# A nanobody at the helical face of acyl carrier protein

The target is acyl carrier protein from Bacillota: MNFEKIKQIMVDTLSCDEEKITLDASIADDLSIDSLDAVELVMALEEAFDIKIPDEELTNMETVKDIVDCVEKYQG

The starting nanobody is: QVQLQESGGGLVQAGGSLRLSCAASGNPELTRVMGWYRQAPGKEREFVAAISVGGLIFYADSVKGRFTISRDNAKNTVYLQMNSLKPEDTAVYYCASYSRSYWGQGTQVTVSS

The predicted pose of the binder on its target:
Amino acid sequence: MNFEKIKQIMVDTLSCDEEKITLDASIADDLSIDSLDAVELVMALEEAFDIKIPDEELTNMETVKDIVDCVEKYQG
Amino acid sequence: QVQLQESGGGLVQAGGSLRLSCAASGNPELTRVMGWYRQAPGKEREFVAAISVGGLIFYADSVKGRFTISRDNAKNTVYLQMNSLKPEDTAVYYCASYSRSYWGQGTQVTVSS
């Protein structure tokens, strides 16, 4: 459920290559997402899911699965 | 289109402080996240800090606890308060926005020992 929505947000926000977005993909290494991009992505996720993600969670986001788990953690 | 204008750089003694500003003009949708990068001579440009319009903040480990990023959304201006400055903080500091598509001209920060 959330993975497909999160993938679409990543494509729309960061112009990521959709076919590279897999649960085990590394945000930095496989998707080339820089720290400023990560802040943009988290802002877009907060808006799309109507949630608030604490700043410290950004340091824990290494893979796409980590992003999905984070969104689900704060979704309730 | 976006224009970014940095100011506030200069020469300061180690342990001192400086406050940088980055005023953004143009399309506000492209400045909802803004950040600072820096580049020392002979080194690659590196991330320093970023902030969103909603107040989401992220710092590089090397500056965490010493630098504070903030923004005034009414002025579309981002600030970097740099405390406890070290000689290794010497660099040209650049403001960036929109996935690093827009850059300011840079402002020199020199920290003398």

The site is mostly helical. Target Leu36, Val39, Val42, Met43 and Leu58 form a hydrophobic patch, bordered by the acidic Asp34, Asp37, Glu40, Glu47 and Asp55. The nanobody covers the patch with CDR1, CDR2 and framework residues, while CDR3 meets the acidic edge around target Asp37.

Residues are numbered sequentially along each chain, not by an antibody scheme. All structures and binding effects are computed estimates, untested by experiment. Each candidate is made from, and compared with, the working design, the best one up to that point.

## The surface around target Glu40 and Met43

Predicted affinity after G54T/S99H stands above that of the starting nanobody, and this candidate becomes the working design. In CDR3, Ser99 hydrogen-bonds to target Asp37 and Glu40. The longer His99 keeps the bonding to Glu40, packs against target Thr13 and Leu14, and bonds to the Thr13 backbone. In CDR2, Thr54 grazes target Met43, Glu46 and Lys52 where glycine has no steady contact, and binder Ile57 gains a backbone hydrogen bond to target Asp55. Neither mutation can be credited alone.

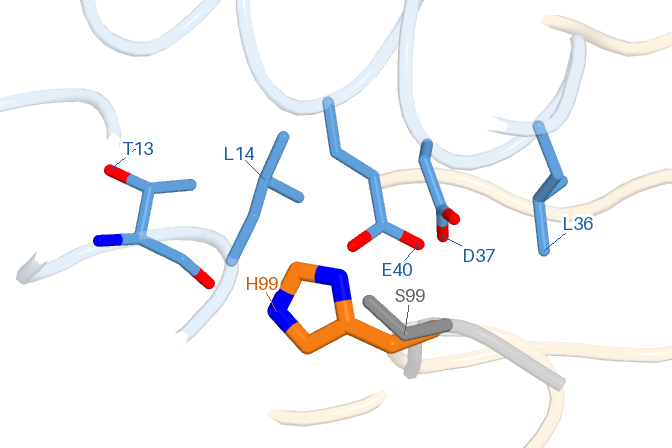
S99H near target Thr13, Leu14, Leu36, Asp37 and Glu40, with the old side chain gray, the new one orange and target residues blue. Each close-up shows one of several predicted models, with close polar atoms joined by dashes; some don't hold up in repeat predictions, and the text doesn't count them.

The modeled complex suggests that S52T greatly loosens binding, and it is dropped. Ser52 in CDR2 only brushes target Val39 and Met43, yet threonine leaves no reliable pose. Its extra methyl group may not fit.

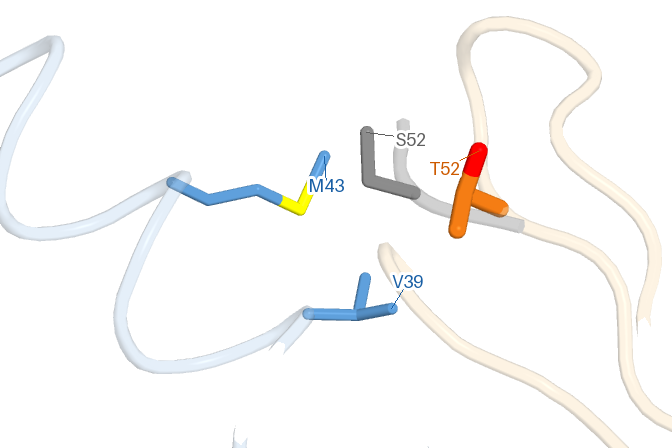
S52T beside target Val39 and Met43.

The prediction for V33T is essentially unaltered binding, so valine stays. Val33 in CDR1 rests on target Leu36, Val39, Glu40 and Met43. The similarly shaped threonine gives up Met43 but hydrogen-bonds to Glu40, which binder His99 releases. Binder Ala50 gains packing on target Leu36, and Ser52 and Thr54 on Met43, so gains and losses plausibly cancel.

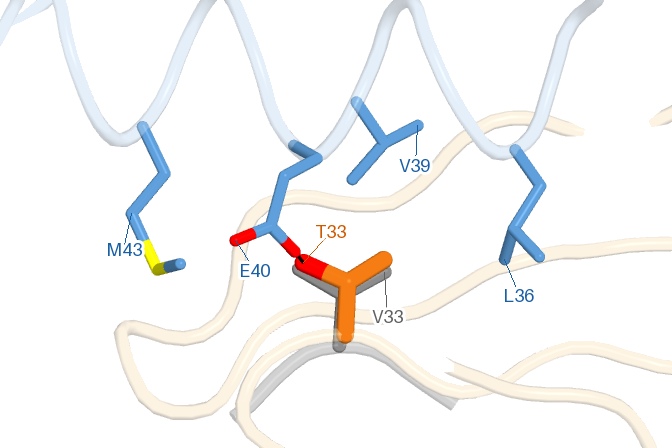
V33T among target Leu36, Val39, Glu40 and Met43.

With G35E in place, the binder is predicted to fall far short of the working design. Gly35 in CDR1 lies just within reach of target Leu36, and the glutamate variant finds no dependable pose. A long, charged side chain probably suits neither that hydrophobic neighbor nor the nearby acids.

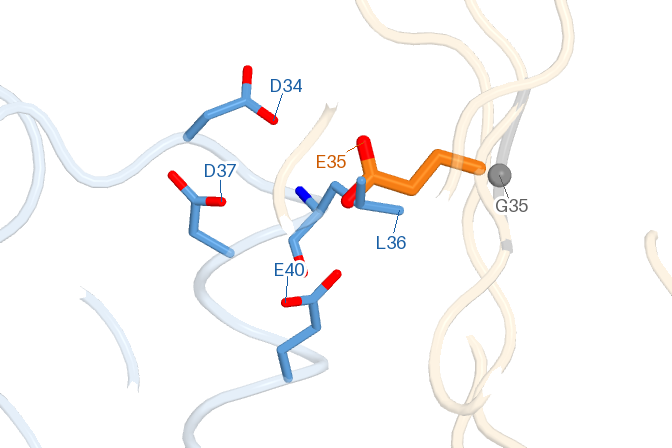
G35E laid onto the earlier design's pose, with target Asp34, Leu36, Asp37 and Glu40.

The R32Y variant looks like a much worse binder in the model and is also discarded. Arg32 in CDR1 lies against target Met43 and forms a salt bridge with Glu47. With tyrosine, no convincing pose emerges, perhaps because a rigid, neutral ring cannot replace a flexible chain with a charged tip.

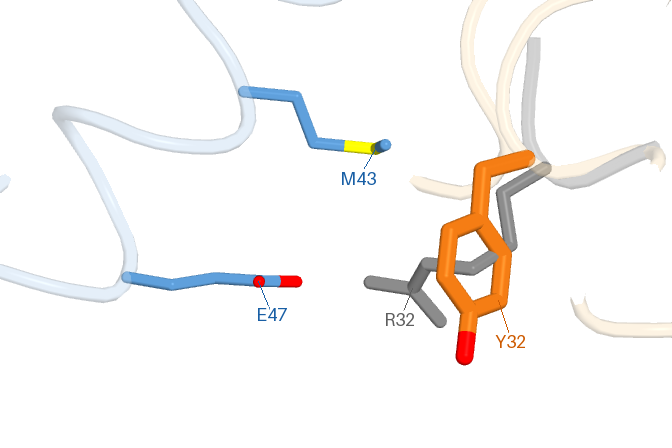
R32Y laid onto the earlier design's pose, with target Met43 and Glu47.

## CDR2 over target Val39

Computed affinity after S52A exceeds that of the working design, and the mutation is carried forward. Alanine touches target Val39 and Met43 as lightly as serine does, but binder Thr54 now packs on Met43. Together with the threonine result, this suggests a cramped, nonpolar spot where shedding a hydroxyl lets the loop settle.

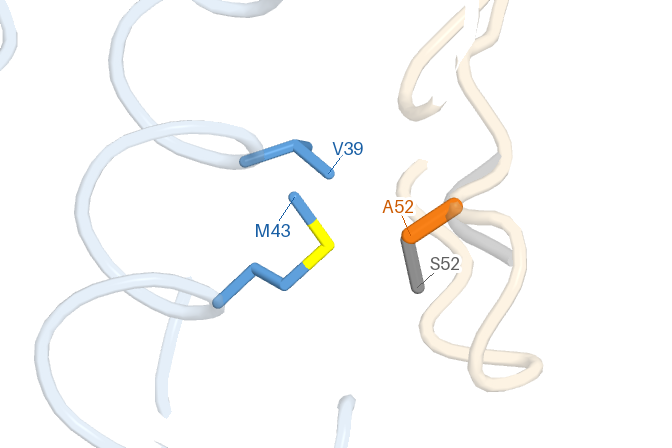
S52A beside target Val39 and Met43.

Modeling suggests that F58L tightens binding, and it too joins the working design. Binder Phe58 packs on target Ser35 and Leu58. Leucine keeps both and adds target Val39, so a smaller aliphatic group may fit this surface better than a flat ring. In CDR3, His99 also gains a hydrogen bond to target Asp37, and Arg100 gains packing on target Leu36.

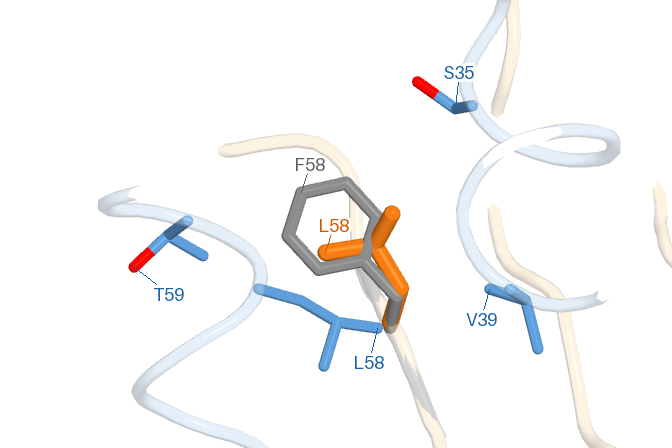
F58L with target Ser35, Val39, Leu58 and Thr59.

## CDR3 at the acidic edge

For Y98S/R100D, the model indicates impaired binding, and neither mutation is kept. Binder Ser98 packs on target Leu36 and Glu40, which tyrosine only skims, and hydrogen-bonds to Glu40. Binder Asp100, however, makes no lasting contact, forfeiting arginine's salt bridges to target Asp34 and Asp37. Binder His99 also loses bonding to Asp37 and Glu40. Charge repulsion is a likely cause, though this pair alone cannot establish it.

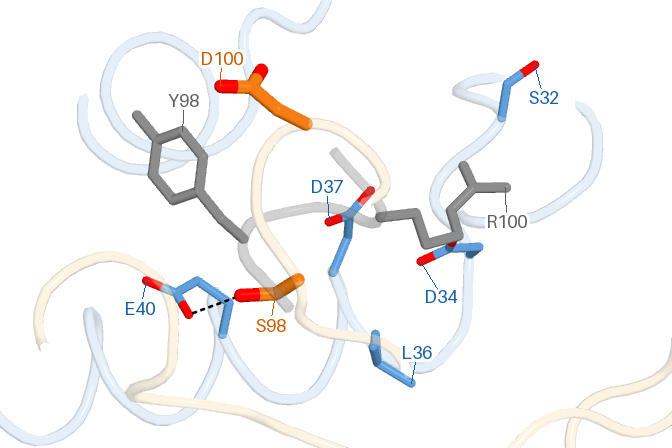
Y98S/R100D with target Ser32, Asp34, Leu36, Asp37 and Glu40.

Carrying S97W, the binder is expected to underperform the working design. Binder Ser97 lightly touches target Leu36 and Glu40, whereas tryptophan grazes only Leu36. Binder His99 loses its hold on target Thr13 and Asp37, suggesting that the added bulk displaces the loop.

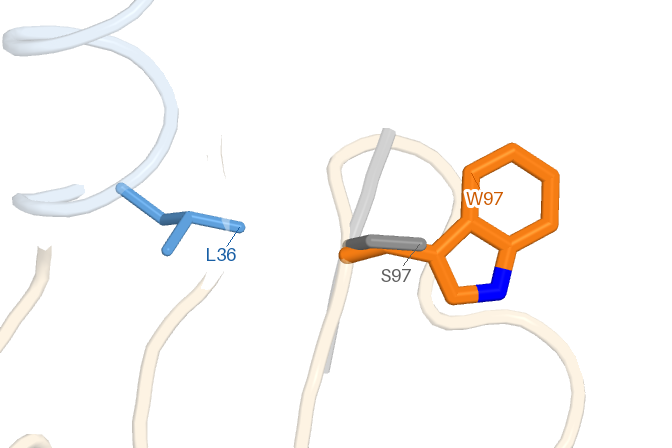
S97W beside target Leu36.

The R100Y variant also looks like a weaker binder in the model. Tyrosine merely brushes target Asp37, giving up arginine's salt bridges and its packing on Asp34 and Leu36. Binder His99 loses its bonds to target Glu40 and its packing on Thr13. The ring seems poorly suited to this acidic corner, and arginine stays.

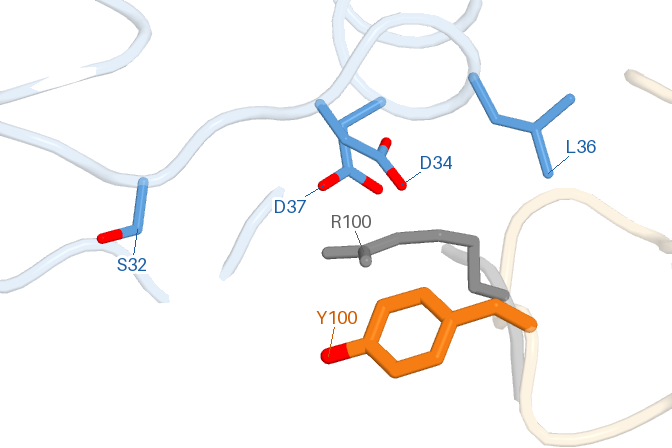
R100Y with target Ser32, Asp34, Leu36 and Asp37.

## The patch around target Val42 and Leu58

Predicted affinity after L56S/R100I falls far below that of the working design. Leu56 in CDR2 packs on target Val39, Val42, Asp55 and Leu58, and serine trades all this for a hydrogen bond to target Lys52. Binder Ile100 touches target Leu36 but cannot form salt bridges, and His99 loses its bonds to target Glu40. A new bond from framework Tyr37 to the Leu36 backbone evidently does not compensate. Either mutation could contribute to the drop.

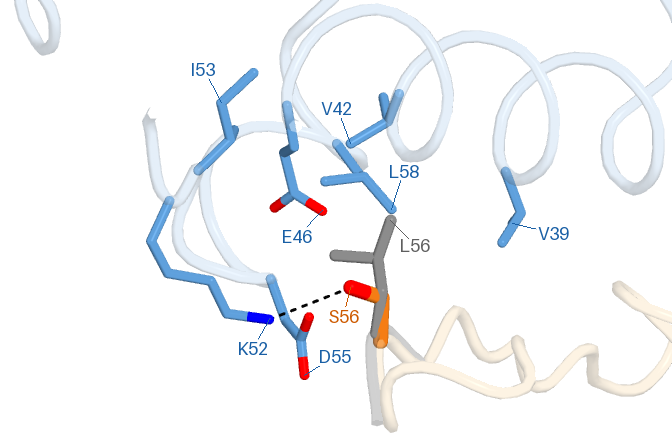
L56S with target Val39, Val42, Glu46, Lys52, Ile53, Asp55 and Leu58.

The modeled complex suggests that L58I loosens binding, so the binder keeps its leucine. Both isomers pack on target Ser35, Val39 and Leu58, so the local contacts do not explain the result. Farther away, binder His99 loses a hydrogen bond to target Glu40 and Arg100 leaves target Leu36. Branching nearer the backbone may subtly shift the fit.

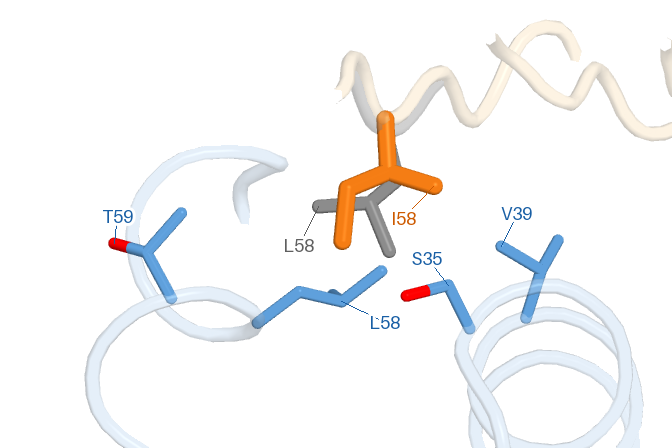
L58I with target Ser35, Val39, Leu58 and Thr59.

## CDR3 between target Thr13 and Asp34

The prediction for Y98S alone is little change in binding, and tyrosine stays. Both side chains only skim target Leu36 and Glu40, although with serine, binder His99 loses its bonds to Glu40 and Arg100 its packing on Leu36. This neutral result points to R100D as the costly part of the earlier pair.

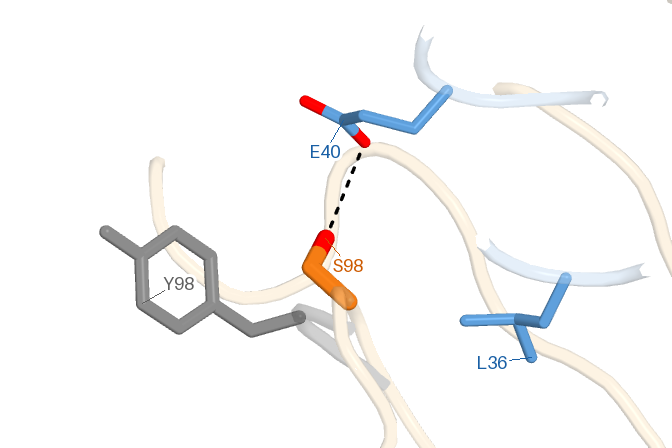
Y98S beside target Leu36 and Glu40.

With S97M in place, the binder is predicted to trail the working design by a wide margin. Methionine grazes target Leu36 and loses serine's light touch on Glu40. Binder Tyr98 gains packing on Glu40, but His99 loses packing on target Thr13 and bonding to Asp37 and Glu40. Both larger residues tried here appear to disturb the loop, though the contacts do not explain why methionine fares worse than tryptophan.

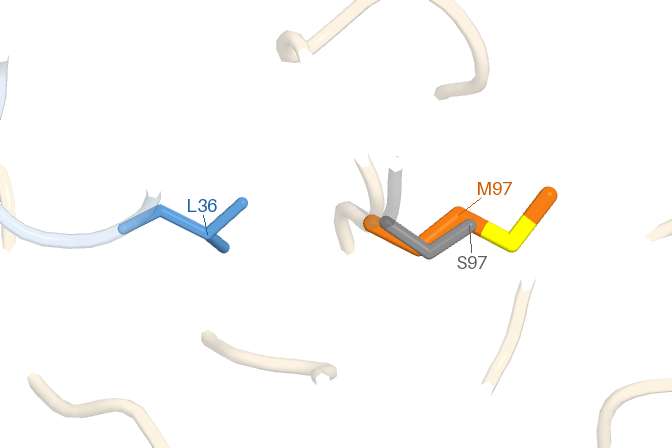
S97M beside target Leu36.

In the model, H99Q looks like neither a better nor a worse binder, and histidine is retained. Glutamine keeps the hydrogen bond to the target's Thr13 backbone and packs on Leu14, but gives up packing on Thr13 and contact with Asp37 and Glu40. Reaching the Thr13 region may matter more than bonding to those acids.

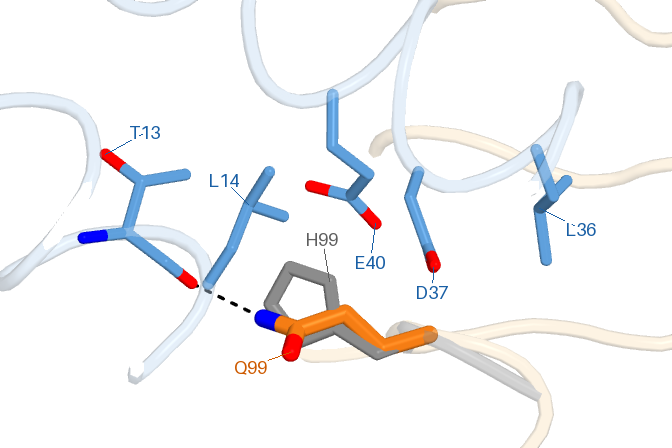
H99Q with target Thr13, Leu14, Leu36, Asp37 and Glu40.

Computed affinity after Y98R stands level with that of the working design, which is left unchanged. Binder Arg98 makes a backbone hydrogen bond to target Glu40, which tyrosine only grazes, but no salt bridge. Binder His99 loses a bond to Glu40, and Arg100 its packing on target Leu36. Merely adding positive charge near an acid seems to gain nothing here.

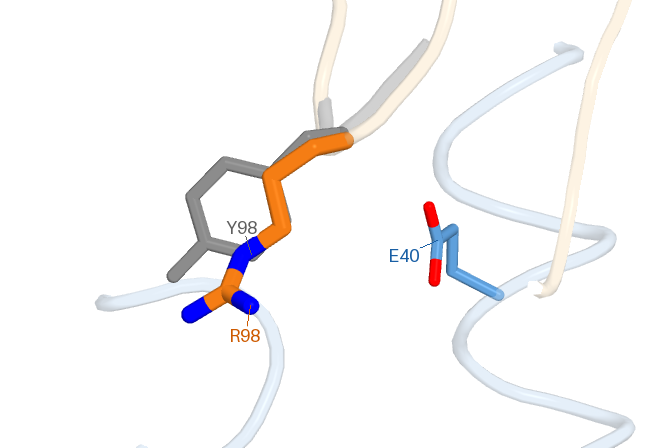
Y98R beside target Glu40.

Modeling suggests that R100Q leaves binding about the same, and it is not adopted. Glutamine replaces arginine's packing and salt bridges with a hydrogen bond to target Asp34, while binder His99 loses a bond to target Glu40. A flexible, neutral hydrogen-bond donor apparently suffices, so charge loss alone is unlikely to explain the R100Y result.

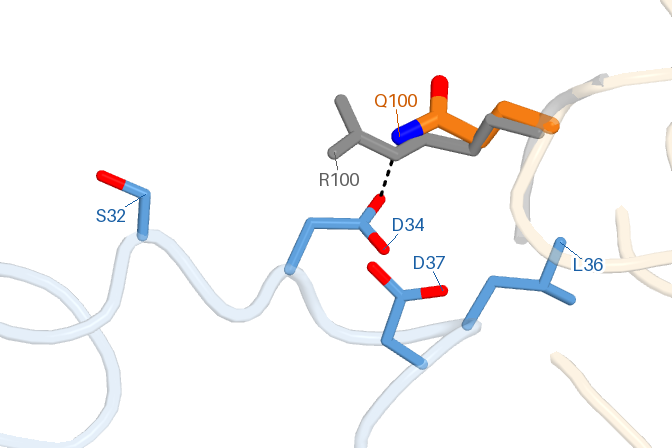
R100Q with target Ser32, Asp34, Leu36 and Asp37.

For L56N/R100Y, the model indicates severely impaired binding, and the pair is rejected. Binder Asn56 hydrogen-bonds to target Glu46 and Asp55 but abandons leucine's hydrophobic packing. Binder Tyr100 packs on and bonds to target Asp34 without the salt bridges, and His99 loses contact with target Glu40 and packing on Thr13. Because R100Y alone costs less, the loss of binder Leu56 probably adds to the penalty.

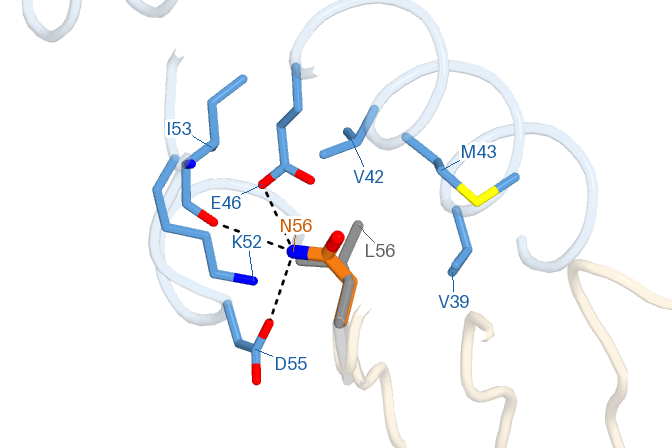
L56N with target Val39, Val42, Met43, Glu46, Lys52, Ile53 and Asp55.

## The whole interface

The best design carries S52A/G54T/F58L/S99H. It is predicted to bind far better than the starting nanobody, with moderate confidence in the modeled interface.

Its sequence is: QVQLQESGGGLVQAGGSLRLSCAASGNPELTRVMGWYRQAPGKEREFVAAIAVTGLILYADSVKGRFTISRDNAKNTVYLQMNSLKPEDTAVYYCASYHRSYWGQGTQVTVSS

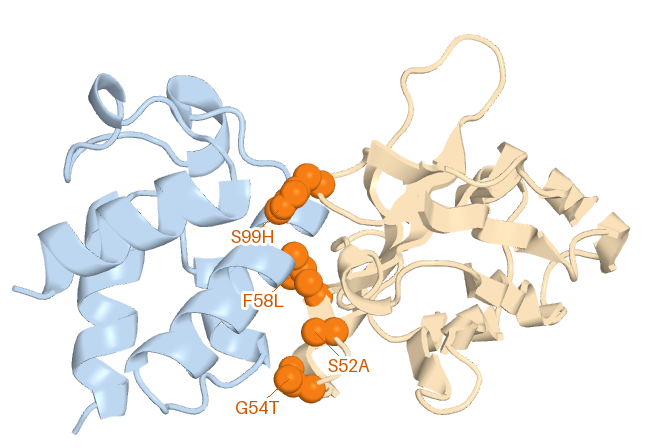
The final complex, with the target pale blue, the binder pale orange and the side chains that differ from the start as orange spheres.

The predictions favor a close-fitting, mostly aliphatic cover for the target's hydrophobic patch: binder Val33 (or threonine) at the center, and leucines at binder positions 56 and 58 over target Val39 and Leu58. Binder Thr54 rests on target Met43, framework Tyr37 meets target Asp34 and Leu36, and framework Phe47 meets target Ser35.

At the polar rim, they favor binder Arg32 facing target Glu47, histidine or glutamine at position 99 reaching the target's Thr13 backbone, and arginine or glutamine at position 100 facing target Asp34. Binder position 98 tolerates varied side chains.

Lightly touching positions can still be restrictive, and the predictions favor keeping binder Gly35, Ala52 and Ser97 small. They argue against acids at binder positions 35 and 100, tyrosine at 32 or 100, β-branching at 52 or 58 and, less certainly, polar replacements for Leu56.